The target was SsrA-binding protein from an unclassified member of the Planctomycetota.

Target sequence: MKKIDPDAPRLVAQNRKVRHEYLILQELEVGLVLLGSEVKSLRTGRCSLAEAHVRAKGGELFLVGTHIPEYVHAGKQNHEPTRTRKLLAHKREIAGLERASREKGVTIVPLSLYFLRQHAKLKIALVRGKKMHDKRAATRERDDKRENAREAKRNERR

Starting minibinder: MEEFVKKMDEAETNEEAKAVLEEFGVSYDELLDKGILLGTTPSKYDDSTLLVFMDENGNLKEFWVQ

Here is the predicted structure of the unmutated complex.
């Protein structure tokens, strides 16, 4: 009998607008390099992924524009809230993302940030922008059908 | 724990980092909680894990440890 890890992922932030604005082509879970004050901030609060994106450059992967609020008790040892943060993935995965993102209209965005026990994780996605008229049709359909179906499937797997 | 940090700071290879971890018997969860270990990700290709530490000069050091 395989034992299920009793520690469920602890969600910190989601970028809920991605599915409205983009077609998701591929998802990947990666690690993050975080400073002590950032970890403490995330454990007691939230962060914003709304204006964040992911850049693949030079064989490395970076999270840009994520706002992690200062930790109230860190004082002078606090972090800059929007500093660029290194992400952790296999070099082969980074190279694949870098190559794919060269296609016009394709970019990499964060979907969610969460903890598995003490390990910070980020789900990222390779995405393509939606055309304006397609966005309007998809938004109407999404509200009534797709969002409910997706939520049901996600909950059913739990 | 000061001795662990000093020895890990001296490690230059994956094998040296593994030896330090084995010598002290510390868990990744403990190291993450103390802020000594800054990040991790598991390998998809074997049972190793990427570990990221910061040296005394503020530079990141990365090791793949099984």
């Amino acid at each position: 009998m395989k034992k299920i890890d009793p520690d469920a992922p602890r969600l910190v932030a989601q970028n809920r607008k991605v599915r409205h604005e983009y077609l998701i082509l591929q998802e990947l879970e990666v690690g993050l390099v975080l400073l002590g004050s950032e970890v403490k901030s995330l454990r007691t609060g939230r962060c914003s992924l709304a204006e964040a994106h992911v850049r693949a450059k030079g064989g490395e992967l970076f999270l840009v524009g994520t706002h992690i609020p200062e930790y109230v008790h860190a004082g002078k040892q606090n972090h800059e809230p929007t500093r660029t943060r290194k992400l952790l993935a296999h070099k082969r995965e980074i190279a694949g993302l870098e190559r794919a993102s060269r296609e016009k209209g394709v970019t990499i965005v964060p979907l969610s940030l969460y903890f598995l026990r003490q390990h910070a994780k980020l789900k990222i996605a390779l995405v393509r922008g939606k055309k304006m008229h397609d966005k309007r049709a998809a938004t109407r359909e999404r509200d009534d059908k797709r969002e409910n179906a997706r939520e049901a499937k996600r909950n059913e797997r739990r | 724990m000061e001795e662990f940090v000093k020895k890990m700071d001296e490690a230059e290879t994956n094998e040296e980092a593994k030896a330090v971890l084995e010598e002290f018997g510390v868990s990744y969860d403990e190291l993450l909680d103390k802020g000594i270990l800054l990040g991790t990700t598991p390998s998809k290709y074997d049972d190793s894990t990427l570990l990221v530490f910061m040296d005394e000069n503020g530079n990141l050091k990365e090791f793949w440890v099984q």

Every structure and every effect on binding described here was computed, and none was measured.

The first round put phenylalanine in place of the binder's Leu38, leucine in place of Thr40 and tyrosine in place of Thr41, all on its first strand. On the target, Leu38 had touched Val33 and made a backbone hydrogen bond with Leu34, Thr40 had hydrogen-bonded to His119 and Lys121, and Thr41 had rested on Leu88. This variant was predicted to bind far worse, and the starting design remained the template, the best so far. No reliable pose emerged, perhaps because larger side chains crowded the strand.

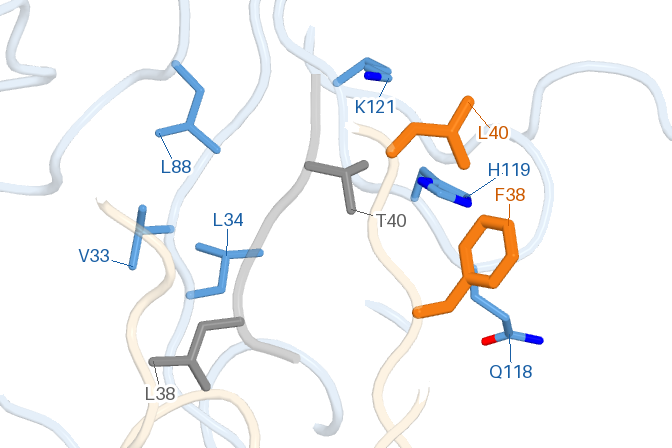
Leu40 and Phe38 overlaid on the earlier pose near target Val33, Leu34 and His119, with old side chains gray, new ones orange and target residues blue. Each close-up shows one of several predicted models, with close polar atoms joined by dashes; a bond that most other predictions lack is treated as absent in the text.

Round two placed alanine at Leu32, methionine at Leu38 and asparagine at Leu60. The first leucine had lain against the target's Gln118 and His119, the other two against its Val33. Following these swaps, the complex showed much weaker predicted binding. Its pose was uncertain, possibly because alanine and asparagine gave up hydrophobic packing.

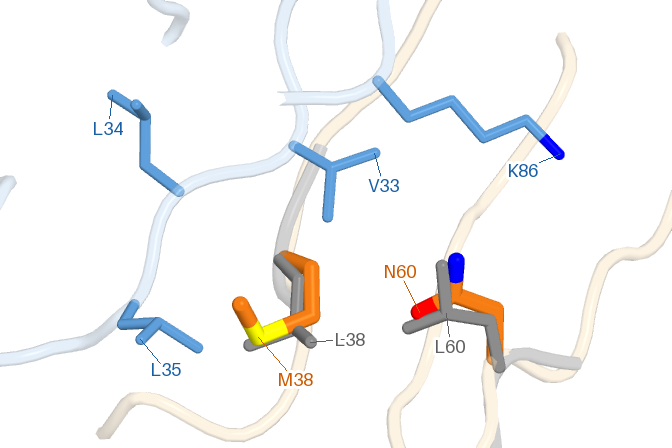
Met38 and Asn60 overlaid on the earlier pose near target Val33 and Leu34.

Next came tyrosine in place of Leu38, beside the target's Val33, and serine in place of Trp64, which had leaned on the target's His90. The binder was expected to grip far more loosely than the template. It found no convincing placement, and either crowding at 38 or the missing ring at 64 could have been responsible.

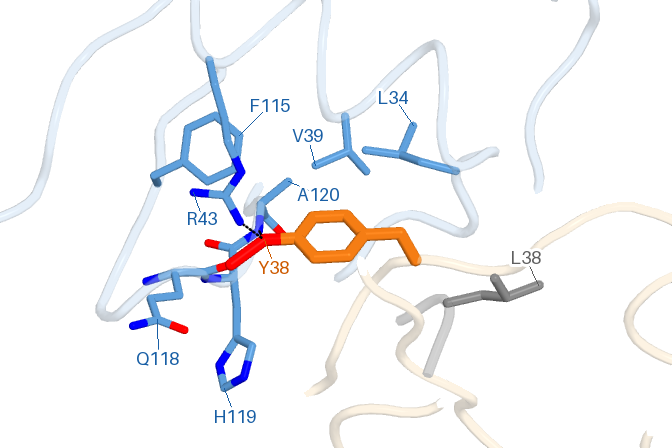
Tyr38 with target Leu34, Val39 and Phe115.

Round four put aspartate in place of Tyr28, histidine in place of Thr41 and serine in place of Glu56. Tyr28, on the third helix, had grazed the target's His119, Thr41 had touched its Leu88, and Glu56, in a loop, had no lasting partner. The complex was predicted to form far more readily, and this became the template. His41 packed against the target's Val30, Leu88 and Ala89 and hydrogen-bonded to the Leu88 backbone. Contacts at the other two sites were unchanged, so a ring able to both pack and bond was the likeliest explanation, though it was not tested alone.

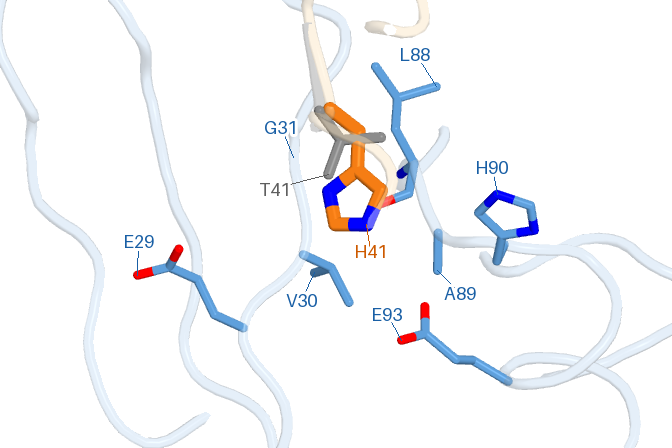
His41 with target Val30, Leu88 and Ala89.

Round five brought methionine in place of Gly39, isoleucine in place of His41 and glutamine in place of Glu62. Gly39 had brushed the target's Leu32 and Leu88, His41 had bonded to that Leu88, and Glu62, on the third strand, had formed a salt bridge with the target's Lys86. The computed outcome was a steep decline, with no dependable pose. Isoleucine's side chain could not hydrogen-bond, and methionine may have lacked room.

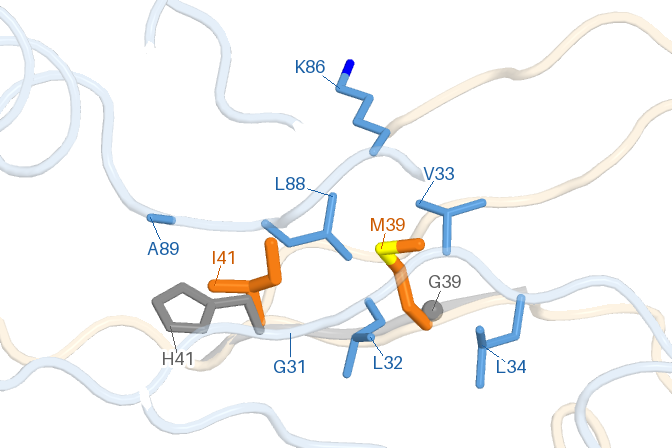
Ile41 and Met39 overlaid on the earlier pose near target Leu32 and Leu88.

Then came asparagine in place of Asp29 and leucine in place of Glu62. Asp29, on the third helix, had paired with the target's Arg117, touched Gln118 and hydrogen-bonded to His119, while Glu62 had paired with its Lys86. Predicted binding worsened sharply, and the pose became unclear. Removing both negative charges probably left those basic residues without good partners.

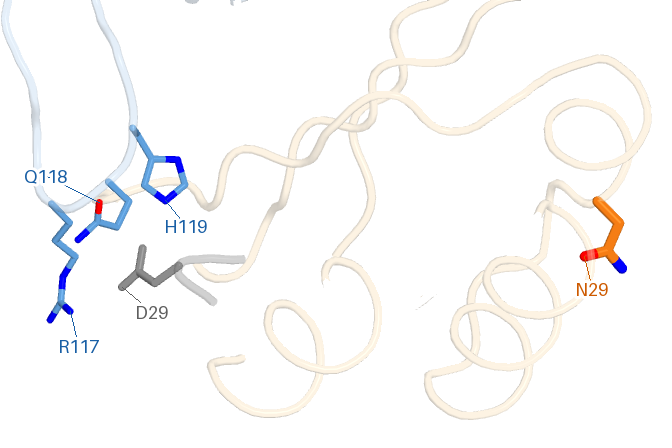
Asn29 overlaid on the earlier pose near target Arg117, Gln118 and His119.

Round seven tried isoleucine in place of Val5, valine in place of Thr40 and tyrosine in place of His41. Val5 had no regular target contact, while the other two had bonded to the target's His119 and Leu88, respectively. The model suggested far poorer binding and could not settle on a pose. Valine kept threonine's shape without its hydroxyl, and tyrosine may have been too long.

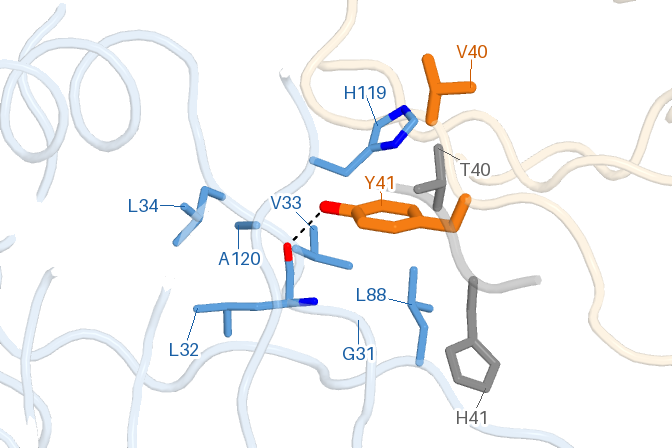
Tyr41 and Val40 with target Leu88 and His119.

Round eight put valine in place of Leu50 and isoleucine in place of Val52, on the second strand. Both had covered the target's Leu88, and Val52 had also reached its Val33. Following these swaps, modelled binding was severely impaired, with no trustworthy pose. Both sites stayed hydrophobic, so exact shape may have mattered.

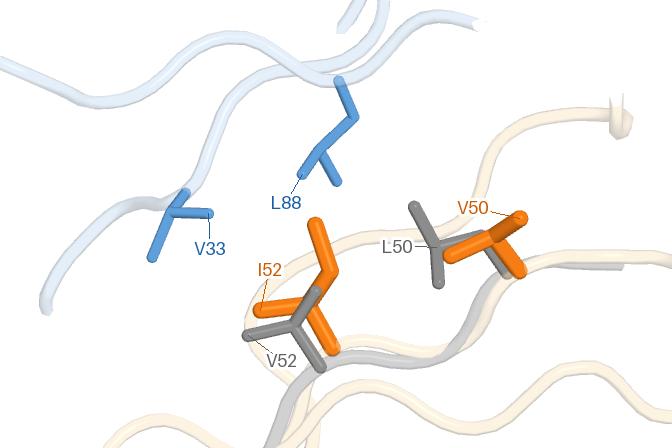
Ile52 and Val50 overlaid on the earlier pose near target Val33 and Leu88.

Round nine set glutamate in place of Asp29, aspartate in place of Tyr45 and glutamine in place of Glu62. Asp29 and Glu62 had held the target's Arg117 and Lys86, and Tyr45, in a loop, had lain against its His90 and Arg92. The predicted grip was much looser than the template's. Glu29 kept the salt bridge but lost the bond to target His119, Asp45 traded ring packing for a salt bridge with Arg92, and Gln62 only hydrogen-bonded to Lys86. His41 gained a bond to the target's Gly31 backbone, but the gains apparently could not cover the losses.

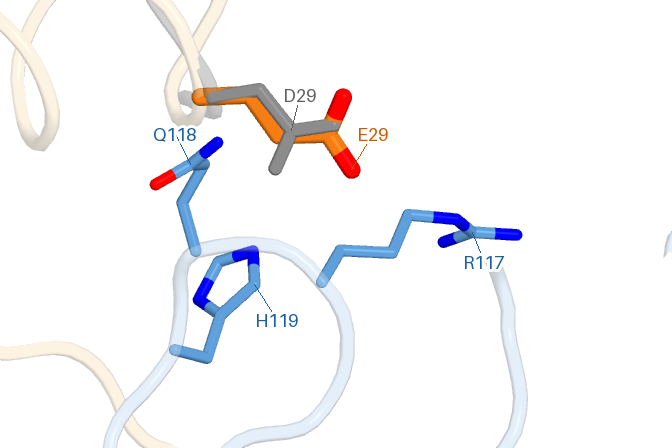
Glu29 with target Arg117, Gln118 and His119.

Round ten used tyrosine in place of Asp29, glutamine in place of Asp33 and phenylalanine in place of Gly39. The aspartates had paired with the target's Arg117 and Arg43, and the glycine had skimmed its Leu32 and Leu88. The complex was predicted to form far less readily, and its geometry was unresolved. Lost charge and added bulk were both plausible causes.

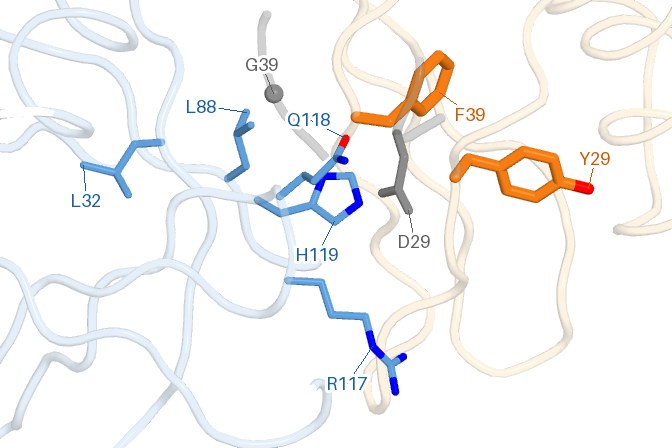
Tyr29 and Phe39 with target Leu32, Leu88 and Arg117.

Round eleven combined glutamate in place of Asp29, partner of the target's Arg117, with tyrosine in place of His41, partner of its Leu88. The predicted result was a large decline, without a credible pose. Glu29 had still allowed a pose in round nine, so suspicion fell more on tyrosine.

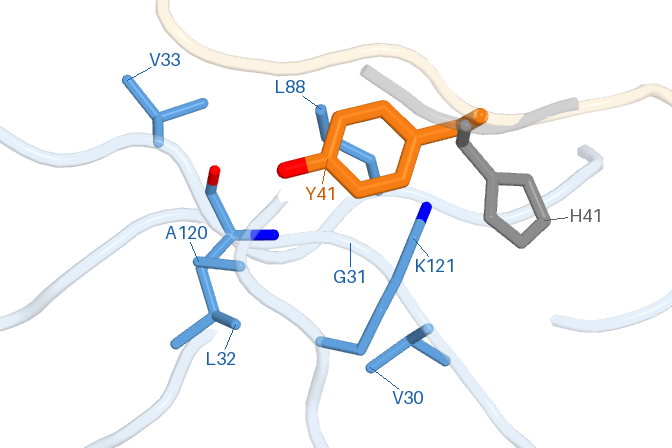
Tyr41 overlaid on the earlier pose near target Val30, Gly31 and Leu88.

Round twelve put tryptophan in place of Asp29, threonine in place of Leu32 and arginine in place of His41. The first two had met the target's loop around Gln118, and the histidine its Val30, Leu88 and Ala89. Computed binding worsened greatly, and no firm placement appeared. Trading an acid away and adding a base probably suited this lysine- and arginine-rich surface poorly.

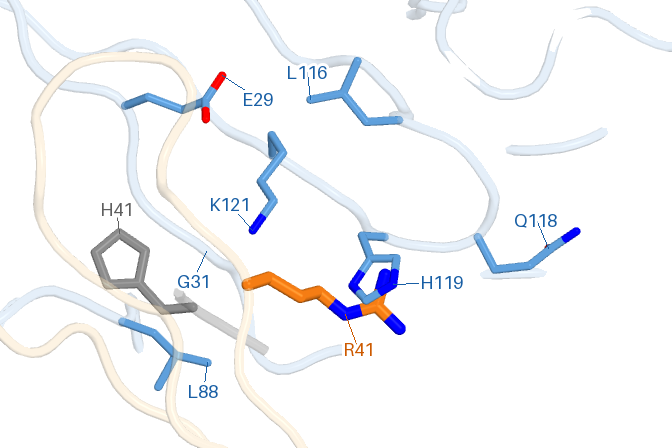
Arg41 overlaid on the earlier pose near target Glu29, Leu88 and Lys121.

Round thirteen introduced tyrosine in place of Pro42 and proline in place of Met54. These strand residues had only grazed the target's Lys121 and Leu35, respectively. The variant was predicted to bind better and became the template. Tyr42 still only brushed Lys121, and Pro54 had no steady partner, so their own contacts did not explain it. Elsewhere, Asp28 settled against the target's His119, and Asp29 and Thr40 gained hydrogen bonds to its Gln118 backbone and Lys121. His41 lost target Val30, and Lys44 its salt bridge to target Glu93. The binder may have reseated slightly.

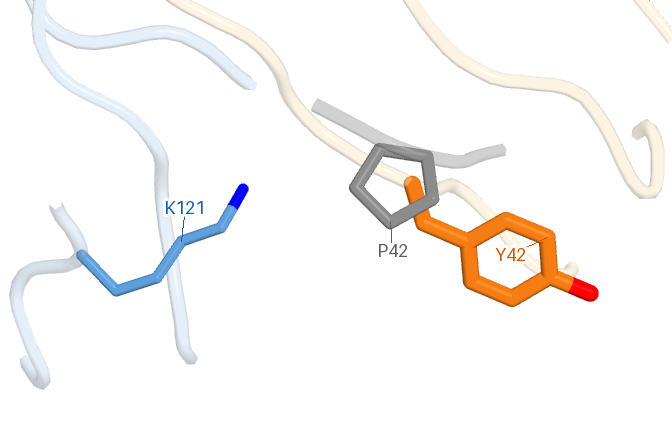
Tyr42 with target Lys121.

Round fourteen had serine in place of Leu32, isoleucine in place of Glu62 and phenylalanine in place of Trp64. On the target, these had engaged Gln118 and His119, Lys86, and His90, respectively. The complex showed heavily impaired predicted binding and no clear pose. Smaller packing surfaces and a missing salt bridge may have added up.

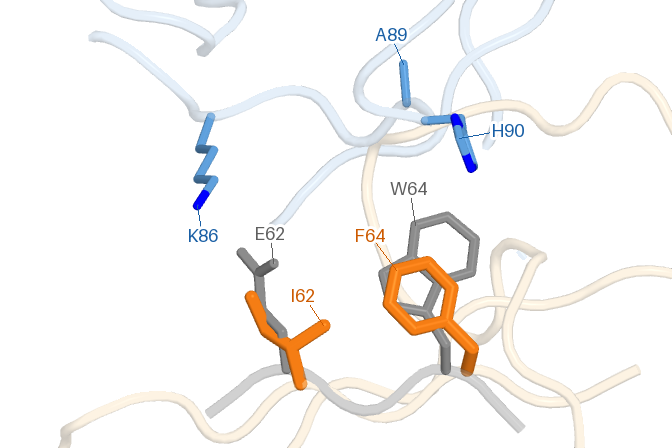
Phe64 and Ile62 overlaid on the earlier pose near target Lys86 and His90.

Next came proline in place of Asp29, which had held the target's Arg117 through His119, and valine in place of Leu60, which had touched its Val33. The expected grip was far looser, and the placement doubtful. Proline removed the charge and may have distorted the helix, while valine had less reach.

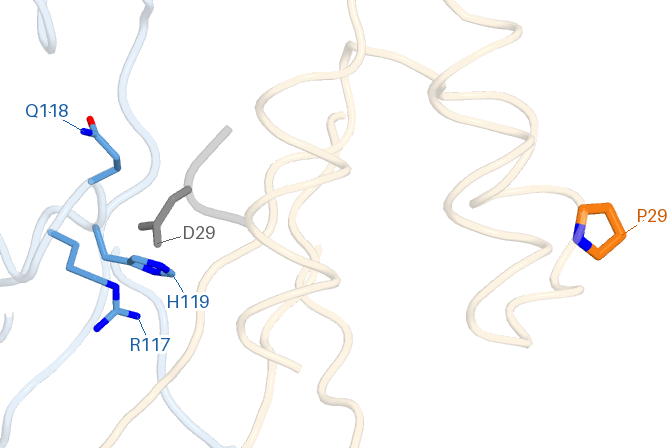
Pro29 overlaid on the earlier pose near target Arg117, Gln118 and His119.

Round sixteen put phenylalanine in place of Leu32, glutamate in place of Asp33 and alanine in place of Leu38. The first two had rested on the target's Gln118, and Leu38 on its Val33. The modelled complex formed much less readily, with no stable answer for its pose. Enlarging one leucine and trimming another may have spoiled the fit.

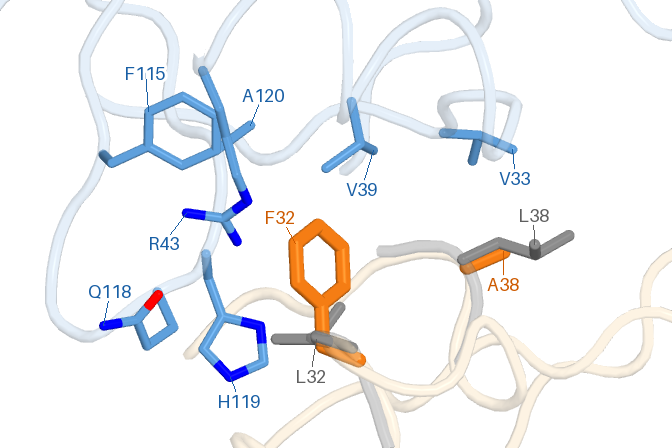
Phe32 and Ala38 with target Val33, Gln118 and His119.

Round seventeen tried threonine in place of Asp29, phenylalanine in place of Gly39 and leucine in place of His41. Asp29 had paired with the target's Arg117, Gly39 had sat near its Leu32 and Leu88, and His41 had bonded to its Leu88 and Glu93. The predicted outcome was a major decline, with the pose undetermined. Lost polar bonds or crowding at 39 could have accounted for it.

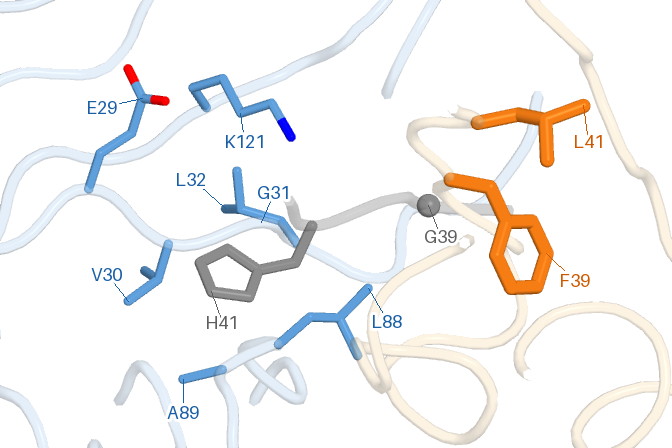
Leu41 and Phe39 overlaid on the earlier pose near target Leu32, Leu88 and Ala89.

Round eighteen restored tyrosine in place of Asp28 and glutamate in place of Ser56, and added isoleucine in place of His41. Asp28 had touched the target's His119, His41 its Leu88, Ala89 and Glu93, and Ser56 nothing consistently. Predicted binding worsened drastically, with no reliable pose. That fitted a role for histidine's hydrogen bonds, although the reversions may have contributed.

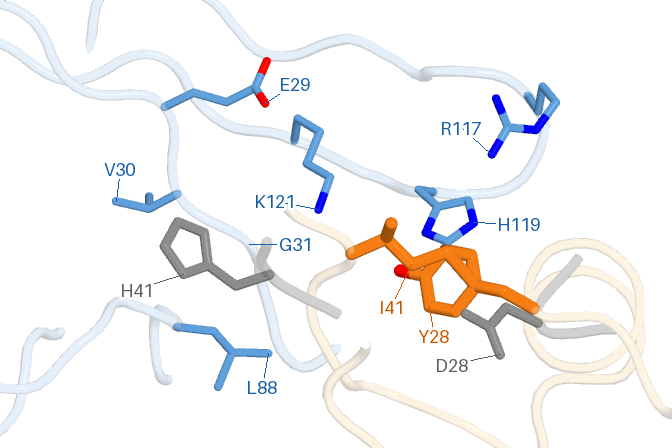
Ile41 and Tyr28 overlaid on the earlier pose near target Leu88 and His119.

Round nineteen placed asparagine at Tyr45, glutamine at Leu50 and isoleucine at Glu62. Tyr45 had covered the target's His90, Arg92 and Glu93, Leu50 its Leu88, and Glu62 had paired with its Lys86. The model suggested far worse binding. Asn45 lost steady contact, Gln50 still met Leu88, and Ile62 only grazed Lys86. Asp46 picked up target His90, while Thr40 lost its side-chain bond to target Lys121. Losing both the ring and the salt bridge was the likely cost.

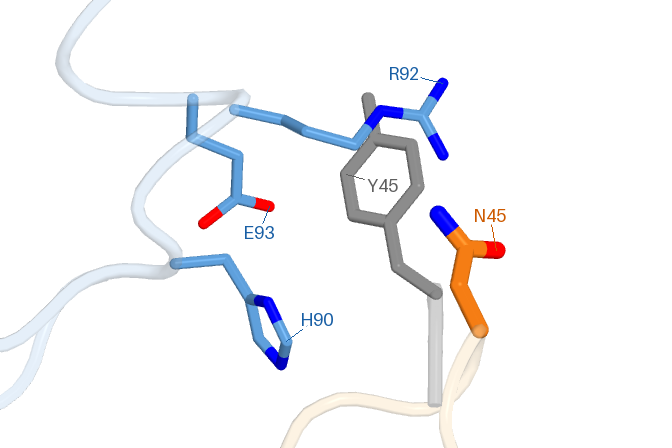
Asn45 with target His90, Arg92 and Glu93.

The best design overall came from round thirteen and carried Asp28, His41, Tyr42, Pro54 and Ser56. It was predicted to bind far better than the start, with a confidently modelled interface.

Final sequence: MEEFVKKMDEAETNEEAKAVLEEFGVSDDELLDKGILLGTHYSKYDDSTLLVFPDSNGNLKEFWVQ

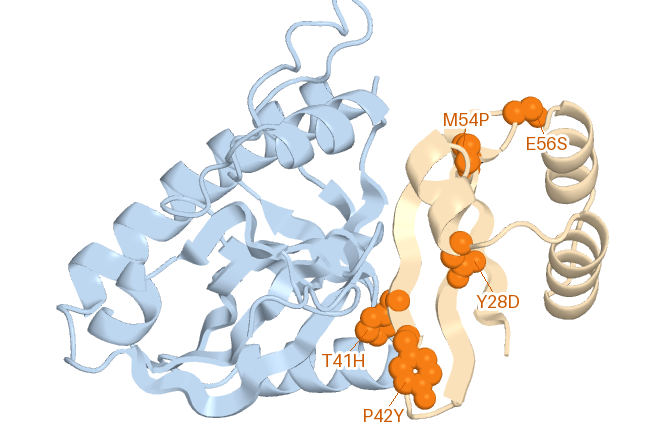
The whole final complex, with the target pale blue, the binder pale orange and side chains differing from the start as orange spheres.

Since swaps always came in groups, the lessons for single positions remained inferences. The predictions favored a first strand with Leu38 bonded to the target's Leu34 backbone, a tiny residue at 39, a threonine hydroxyl at 40 for the target's His119 and Lys121, and histidine at 41 to pack and bond at its Leu88. They favored acids facing the target's bases: a short aspartate at 29 for Arg117 and glutamate at 62 for Lys86.

Closely fitted aliphatic side chains at binder positions 38, 50, 52 and 60 covered the target's Val33 and Leu88, with Leu32 against its Gln118 and His119, while the rings of Tyr45 and Trp64 met its His90. The predictions argued against neutralizing those acids, shrinking those rings, resizing the aliphatic residues, crowding position 39, or giving up the hydrogen bonds at 40 and 41.